# A nanobody against a Bacillaceae Mov34/MPN/PAD-1 family protein

The target is a Mov34/MPN/PAD-1 family protein from Bacillaceae.

Target sequence: MSDKDIIIPQSIYSELIEKNRDLLPFEGCGILSGSNRYVKTAWYLDNELRSPNRFFVNKQIVEDTVMKIQEKQEDILAVYHTHPNTSAIPSSLDLKNHIDNEIDMVIISFKYKEPILKWYSIHGVKYAERLFLIDKL

Starting nanobody, numbered sequentially rather than by an antibody scheme: QVKLQESGGGLVQPGESLTLSCAVSVRLSLLNSVGWYRQAPGKQREMVASIYRSGSINYLDSVKGRFTVSRDNTKNTVKLQMNSLKPEDTAIYYCNAILYPLQGRYDYWGQGTQVTVSS

Predicted structure:
Amino acid sequence: MSDKDIIIPQSIYSELIEKNRDLLPFEGCGILSGSNRYVKTAWYLDNELRSPNRFFVNKQIVEDTVMKIQEKQEDILAVYHTHPNTSAIPSSLDLKNHIDNEIDMVIISFKYKEPILKWYSIHGVKYAERLFLIDKL
Amino acid sequence: QVKLQESGGGLVQPGESLTLSCAVSVRLSLLNSVGWYRQAPGKQREMVASIYRSGSINYLDSVKGRFTVSRDNTKNTVKLQMNSLKPEDTAIYYCNAILYPLQGRYDYWGQGTQVTVSS
């Protein structure tokens, strides 16, 4: 269990919002990597389903991304996906498909004009919001 | 690209010990779990010991107290210390890794190493 706050650089936070806004009405998805709960890299992965409420990423893309994360000497901190039309709350399907409790889940909602990003720890069918700080550097 | 290579199998007498080692081509912290399975002739492959990203460990009940799994994150190796070996431990032992950062689960296997405990 980690006691440290999660830190997202402002540049990465802004990029996450804008790149995934450009994918609407389809779900975006990807990986957030870094070290010591500091996000260093966002990996924007191609959602092959082109769907507003489901995502799937090709195995080779996932493996290639993990190799790049290794090359950067980073760790996987979270996986993210977007909710184009619903709130930033994990669905039952999101929870079912998220079986690694040591990787957090990030959801970006575009339901309202101002996007909402939430960071969650996942424990089976339960989840808890984690606080994060935006680092303006 | 994830590759696993086992070593350390052999023929031993009952009560003796062996150490199996598995070299993994990626940092263990990028994997959901690493561990050992075994398959005896005519039996289904079964989990022997798994160590998860969190450090949590599961053992097959029949090896608990006799086998110890460990990992070395610096060397990217997973070891299985097998003490008090019994003839029923005779099997091919496979190193296993699971990669699961998204909605896909990908299992990776070594080629296996034979452990034979004479009766």
């Amino acid at each position: 269990m980690s006691d440290k706050d999660i830190i997202i650089p402002q540049s990465i936070y802004s990029e996450l919002i804008e790149k995934n806004r450009d994918l609407l009405p389809f779900e975006g998805c990807g990986i957030l990597s870094g070290s010591n709960r500091y996000v260093k890299t966002a990996w924007y992965l191609d959602n092959e389903l082109r769907s507003p409420n489901r995502f799937f990423v090709n195995k080779q893309i996932v493996e290639d991304t993990v190799m790049k994360i290794q090359e950067k000497q980073e760790d996987i901190l979270a996986v993210y996906h977007t909710h184009p039309n619903t709130s930033a709350i994990p669905s039952s399907l999101d929870l079912k498909n998220h079986i690694d409790n040591e990787i957090d889940m990030v959801i970006i909602s575009f339901k309202y004009k101002e996007p909402i990003l939430k960071w969650y720890s996942i424990h089976g069918v339960k989840y808890a919001e984690r606080l994060f700080l935006i680092d303006k550097l | 690209q994830v590759k696993l290579q086992e070593s350390g199998g052999g023929l031993v007498q009952p009560g003796e010990s062996l150490t199996l080692s598995c070299a993994v081509s990626v940092r263990l912290s990028l994997l959901n779990s690493v561990g050992w399975y075994r398959q005896a002739p005519g039996k289904q492959r079964e989990m022997v010991a798994s160590i998860y990203r969190s450090g949590s460990i599961n053992y097959l009940d029949s090896v608990k107290g006799r086998f110890t799994v460990s990992r070395d994150n610096t060397k990217n190796t997973v070891k299985l210390q097998m003490n008090s070996l019994k003839p029923e431990d005779t099997a091919i032992y496979y190193c296993n890794a699971i990669l699961y950062p998204l909605q896909g689960r990908y299992d990776y296997w070594g080629q296996g190493t034979q452990v034979t405990v004479s009766s």

Every structure and binding effect described here is computed, and none has been measured.

## CDR3 and CDR1 along the target helix

The first variant carries Y106E in the binder's CDR3 and is predicted to preserve the affinity of the parent, meaning the best design so far. Tyrosine rests against target K59 and V62, whereas glutamate reaches only K59. Binder V2 gains a backbone hydrogen bond to target E63, while CDR1 loses some contacts. The changes may balance out, and the starting design remains the parent.

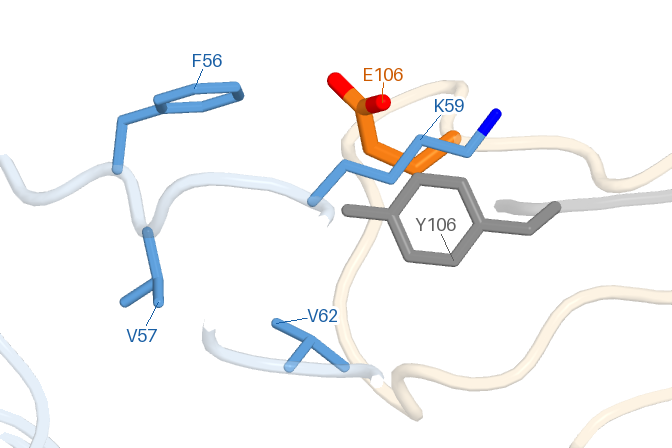
Y106E near target K59 and V62, with the old side chain gray, the new one orange and target residues blue. Each close-up shows one of several predicted models, with close polar atoms joined by dashes; the discussion ignores those that don't recur across predictions.

Calculations indicate that L99V with Y108H, both in CDR3, is roughly neutral toward complex formation. Leucine lies against target V66, but the shorter valine only grazes V62 and V66. Histidine keeps tyrosine's hydrogen bond to target E63, suggesting that either polar ring can serve here. Neither swap is kept.

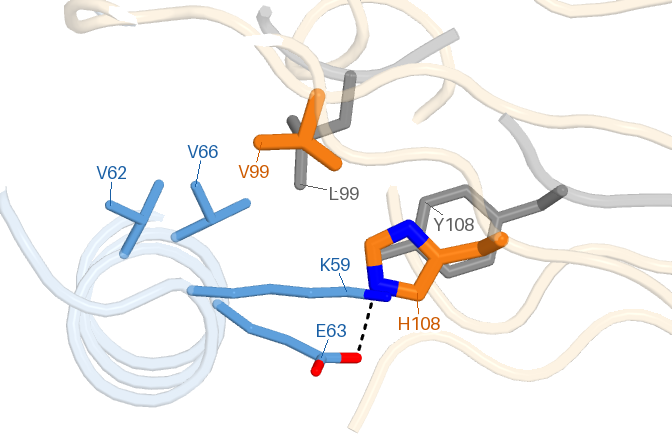
L99V and Y108H beside target V62, E63 and V66.

The variant pairing L30I with L99Q is predicted to bind far less tightly than the parent. In CDR1, L30 nestles among target V66, Q70 and I76, of which isoleucine retains only Q70. The polar glutamine at 99 scarcely reaches target V66. Poorer coverage of this largely nonpolar patch is a plausible cause, though the two swaps cannot be separated.

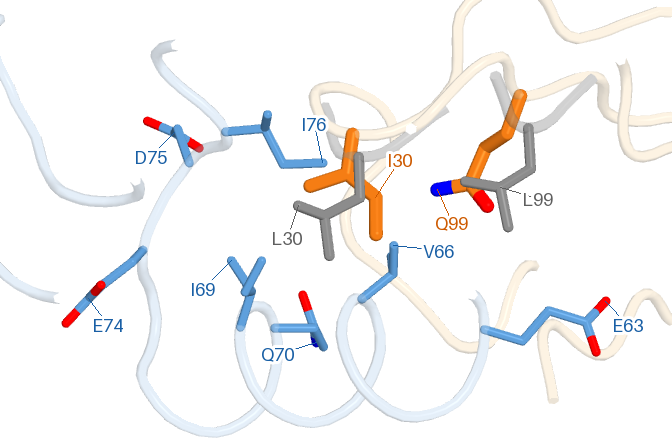
L30I and L99Q near target V66, Q70 and I76.

Predicted engagement of the target wanes sharply with L30S and Q103L together. The variant has no reliable bound arrangement, so its new contacts cannot be read. Serine removes most of the hydrocarbon at binder position 30, and leucine removes the amide of Q103, which in the parent lies against target F55 and N97. Either change could contribute.

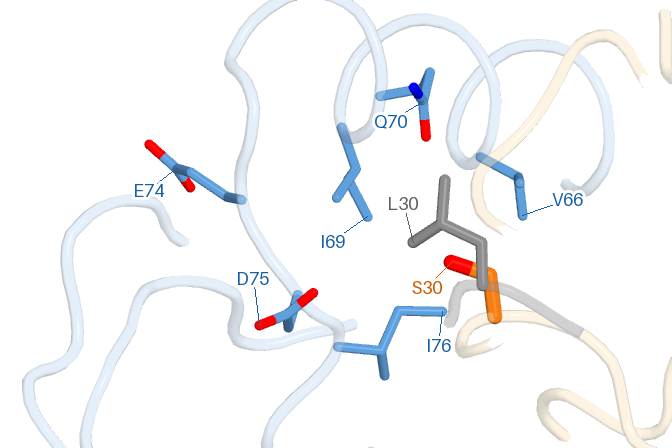
L30S with target V66, Q70 and I76.

## CDR3 against the target strands

L102V, compared with the parent, is predicted to preserve affinity. Leucine contacts target I31, V57 and V79, while valine keeps I31 and meets F55 instead of the others. This hydrophobic pocket seems to offer alternative partners to a smaller nonpolar side chain. With no gain, L102 stays.

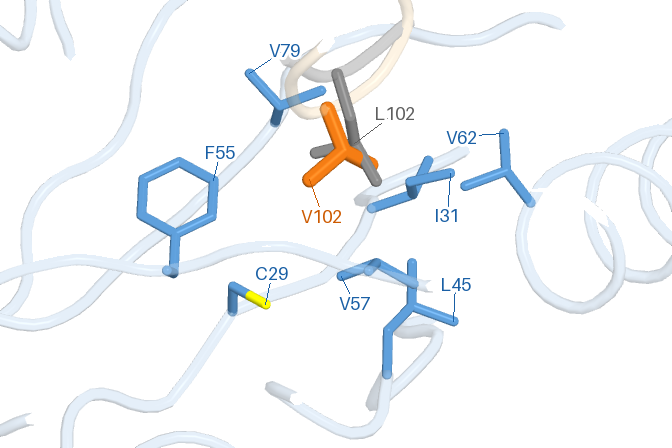
L102V among target I31, F55, V57 and V79.

## CDR1 near target Q70 and D75

In the calculations, R27H with Y106K disfavors complex formation. Binder R27 forms a salt bridge with target D75, hydrogen-bonds to the E74 backbone and leans on Q73. Histidine loses these, keeping only the backbone hydrogen bond to target Q70. Lysine at 106 trades contact with target K59 and V62 for a salt bridge to E63, which apparently cannot offset the combined losses.

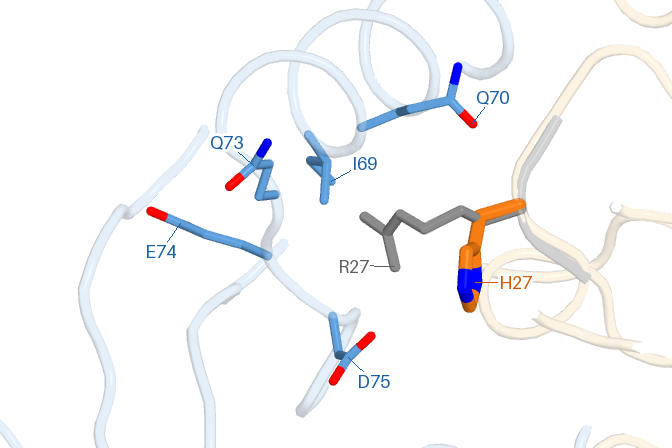
R27H beside target Q70, Q73, E74 and D75.

Taken alone, the L30T variant is predicted to bind less tightly than the parent. Threonine only brushes target V66 and gives up Q70 and I76. It is shorter and more polar than leucine, so it probably leaves this patch underfilled.

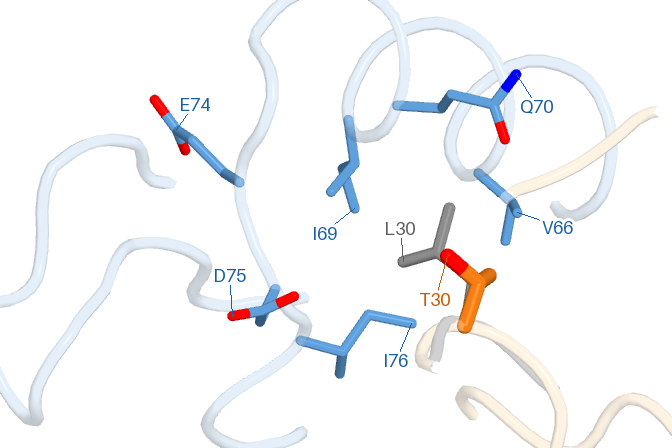
L30T near target V66, Q70 and I76.

Modelled engagement also wanes with L30Q. Glutamine is long enough to meet target V66, yet it too loses Q70 and I76. Length alone therefore seems insufficient: an amide is a poor substitute for leucine's forked, nonpolar tip.

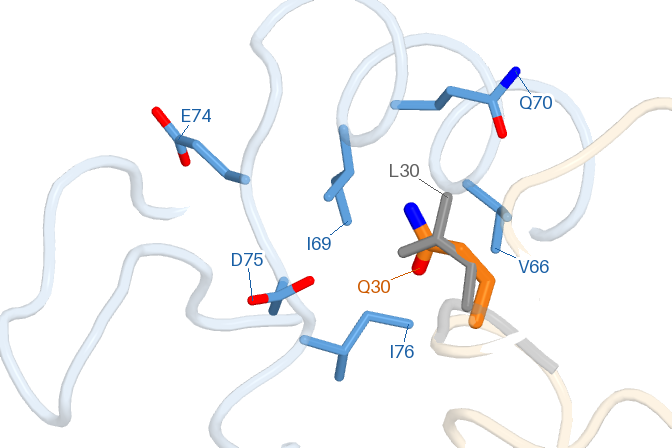
L30Q near target V66, Q70 and I76.

S29L is predicted to leave affinity about where the parent has it. Serine hydrogen-bonds to target D75, whereas leucine finds no lasting partner. The bond appears dispensable, perhaps because binder R27 still pairs with the same carboxylate. The swap is not kept.

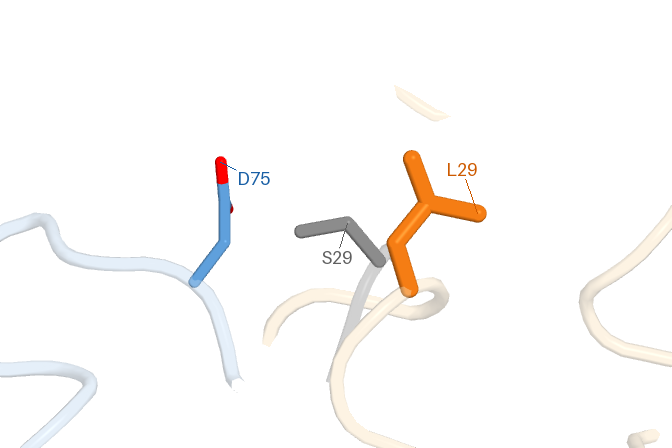
S29L beside target D75.

Calculations find R27F with Y106F about neutral toward complex formation. Phenylalanine at 27 loses the polar links to target E74 and D75, but lies against Q70 and Q73 and keeps the backbone bond to Q70. That packing, which histidine lacks, may compensate. At 106 the ring still meets target K59 and V62 without its hydroxyl. The parent is still the starting design.

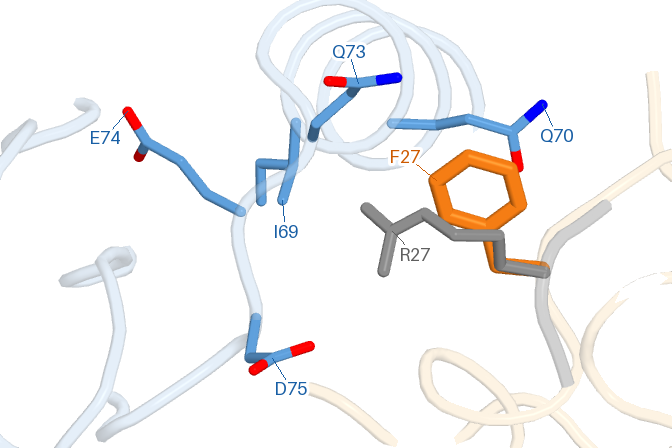
R27F beside target Q70, Q73 and D75.

## The two ends of the target helix

On its own, Y106T is predicted to give tighter binding than the parent, and this variant becomes the new parent. Tyrosine's contacts with target K59 and V62 shrink to a light touch on K59. Elsewhere, binder V2 gains packing and a backbone hydrogen bond with target E63, and binder R53 settles against target D100. A smaller side chain may let the nanobody seat differently. However, Y106E produces the same V2 contacts without a benefit, so the contacts do not fully explain the gain.

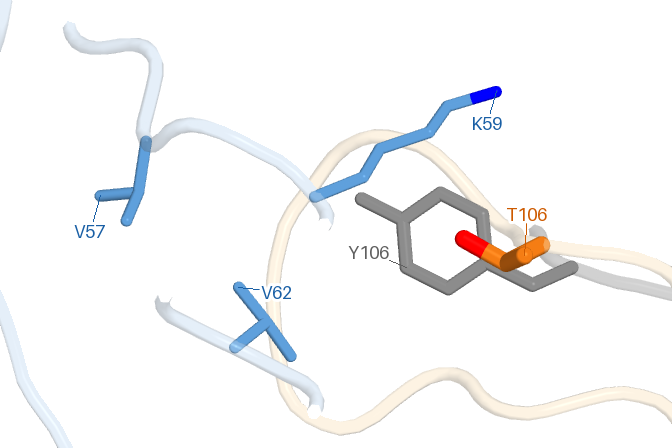
Y106T near target V57, K59 and V62.

With R27F and L99V added to this parent, predicted engagement wanes. Phenylalanine gives up the links to target E74 and D75, and this time does not reach Q73. Valine replaces leucine's contacts to target E63 and V66 with glancing ones to V62 and V66. Each swap appears in an earlier neutral pair, so small costs may be adding up, or the new parent may tolerate them less well.

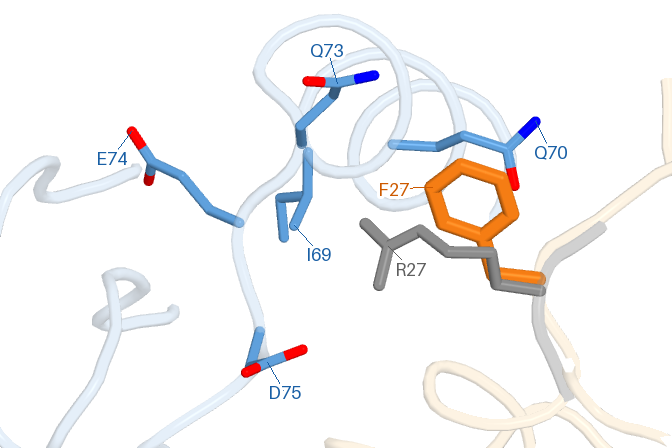
R27F with target Q70, E74 and D75.

Q103G, compared with the parent, is expected to preserve affinity. Glutamine lies against target F55 and N97, while glycine merely skims F56, V57 and K59. Binder L99 gains contact with target V62, so a shift in the loop may make up for the missing side chain. Q103 stays.

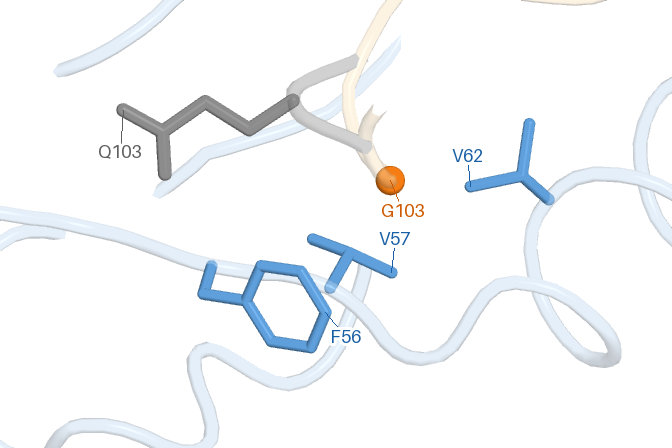
Q103G near target F56, V57 and V62, with the old binder laid onto the new pose.

## The patch around target V66 and I76

Calculations indicate that L30S alone strongly disfavors complex formation. Where leucine contacts target V66, Q70 and I76, the serine variant yields no trustworthy placement at all. Serine at this position could therefore account for the earlier L30S and Q103L result by itself.

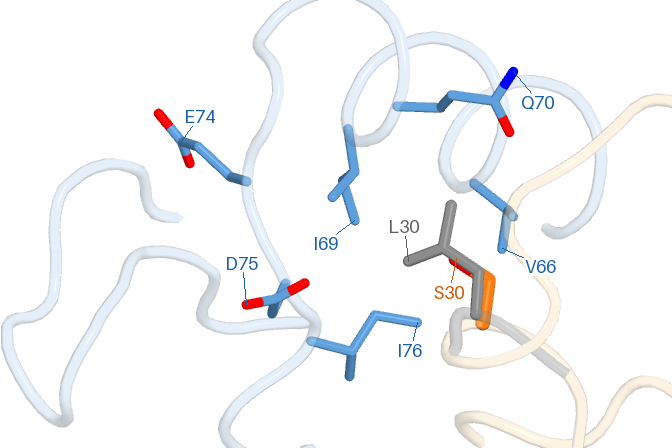
L30S shown with target V66, I69, Q70 and I76.

The variant combining L30I and Q103M is expected to bind far less tightly than the parent. Isoleucine holds only target V66, while methionine keeps target F55 and N97 and adds F56. Since binder position 103 tolerates even glycine, suspicion falls on L30I, though no variant isolates it. Isoleucine is as large as leucine but branches closer to the backbone, which may keep it from spanning the patch.

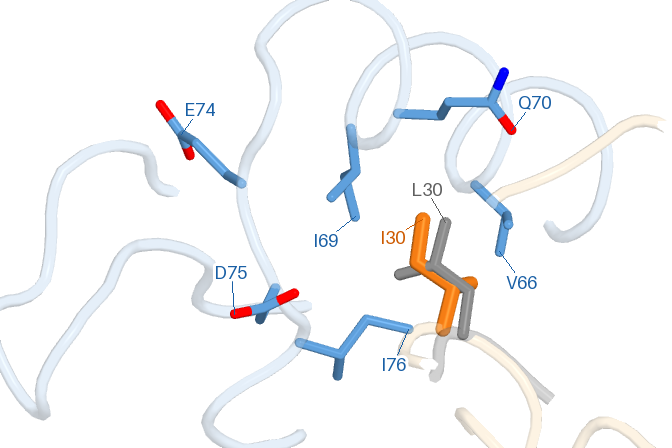
L30I beside target V66, Q70 and I76.

Computed engagement falls steeply with L30F and L99Q. The parent's leucines together cover target E63, V66, Q70 and I76, but the variant's position is too uncertain for contacts to be assigned. A rigid ring may not fit at 30, and an amide at 99 may suit target V66 poorly. Both explanations remain untested.

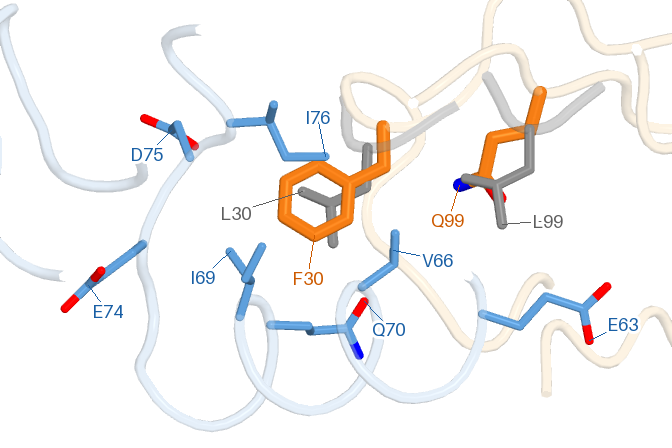
L30F and L99Q with target E63, V66, Q70 and I76.

## CDR1 and CDR3 near target I99 and D100

N32H with P101L is predicted to enhance affinity over the parent, and both swaps are carried forward. Histidine keeps asparagine's hydrogen bond to target D100 and also rests against that residue. At 101, proline touches target I31 and V62, whereas leucine meets V62 and I76. Binder Q103 also gains a hydrogen bond to target N97, although binder V2 lets go of target E63. Fuller packing may explain the gain, but neither swap can take the credit alone.

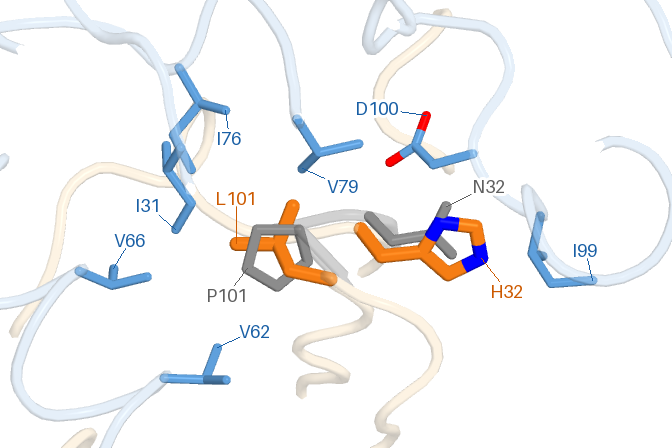
N32H and P101L among target I31, V62, I76 and D100.

Calculations indicate that I98V with Y100A favors complex formation, and this variant becomes the parent. Neither isoleucine nor valine at binder position 98 makes lasting contact with the target. Alanine at 100 still touches target I99, so that contact does not need the ring. Binder L101 now reaches target V79, and binder V2 regains target E63. Trimming bulk may let CDR3 settle more closely, though the share of each swap is unknown.

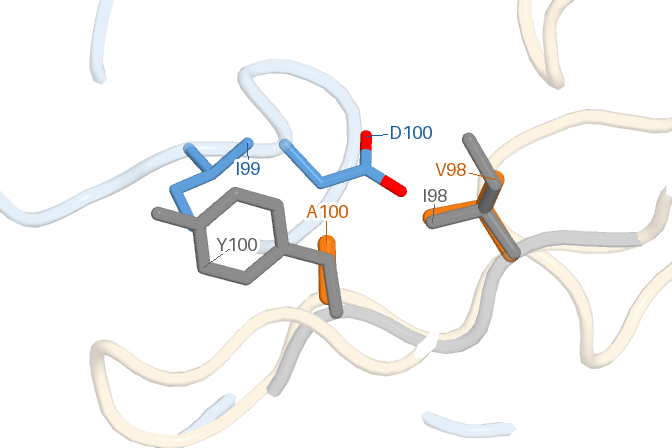
I98V and Y100A near target I99 and D100.

## The whole interface

The best design overall carries N32H, I98V, Y100A, P101L and Y106T, and is predicted to bind far better than the starting nanobody.

Final sequence: QVKLQESGGGLVQPGESLTLSCAVSVRLSLLHSVGWYRQAPGKQREMVASIYRSGSINYLDSVKGRFTVSRDNTKNTVKLQMNSLKPEDTAIYYCNAVLALLQGRTDYWGQGTQVTVSS

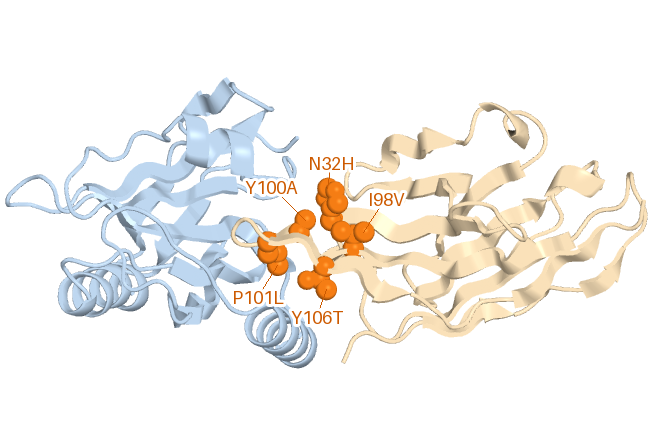
The final complex, with the target pale blue, the binder pale orange and side chains that differ from the start as orange spheres.

The predictions favor a nonpolar center built from binder leucines. The clearest preference is for L30, against target V66, Q70 and I76. Every variant that replaces it fares worse: serine, threonine and glutamine on their own, and isoleucine and phenylalanine in pairs. In the final model, binder L99 also covers target V66, binder L101 meets target V62, I76, V79 and I103, and binder L102 sits among target G30, I31, L45, F55 and V79. Valine is tolerated at 102.

Around this center, the favored design offers polar partners to the target's acidic residues. Binder R27 pairs with target D75, binder H32 and R53 with target D100, and binder Y108 and the V2 backbone with target E63. R53 and V2 are never varied, so their importance rests on modelled contacts alone. Binder positions 29 and 103 appear forgiving.

The predictions also favor small side chains at some CDR3 positions: threonine at 106, and alanine at 100 together with valine at 98. They argue against replacing L30, and against giving up the R27 salt bridge while also shortening L99.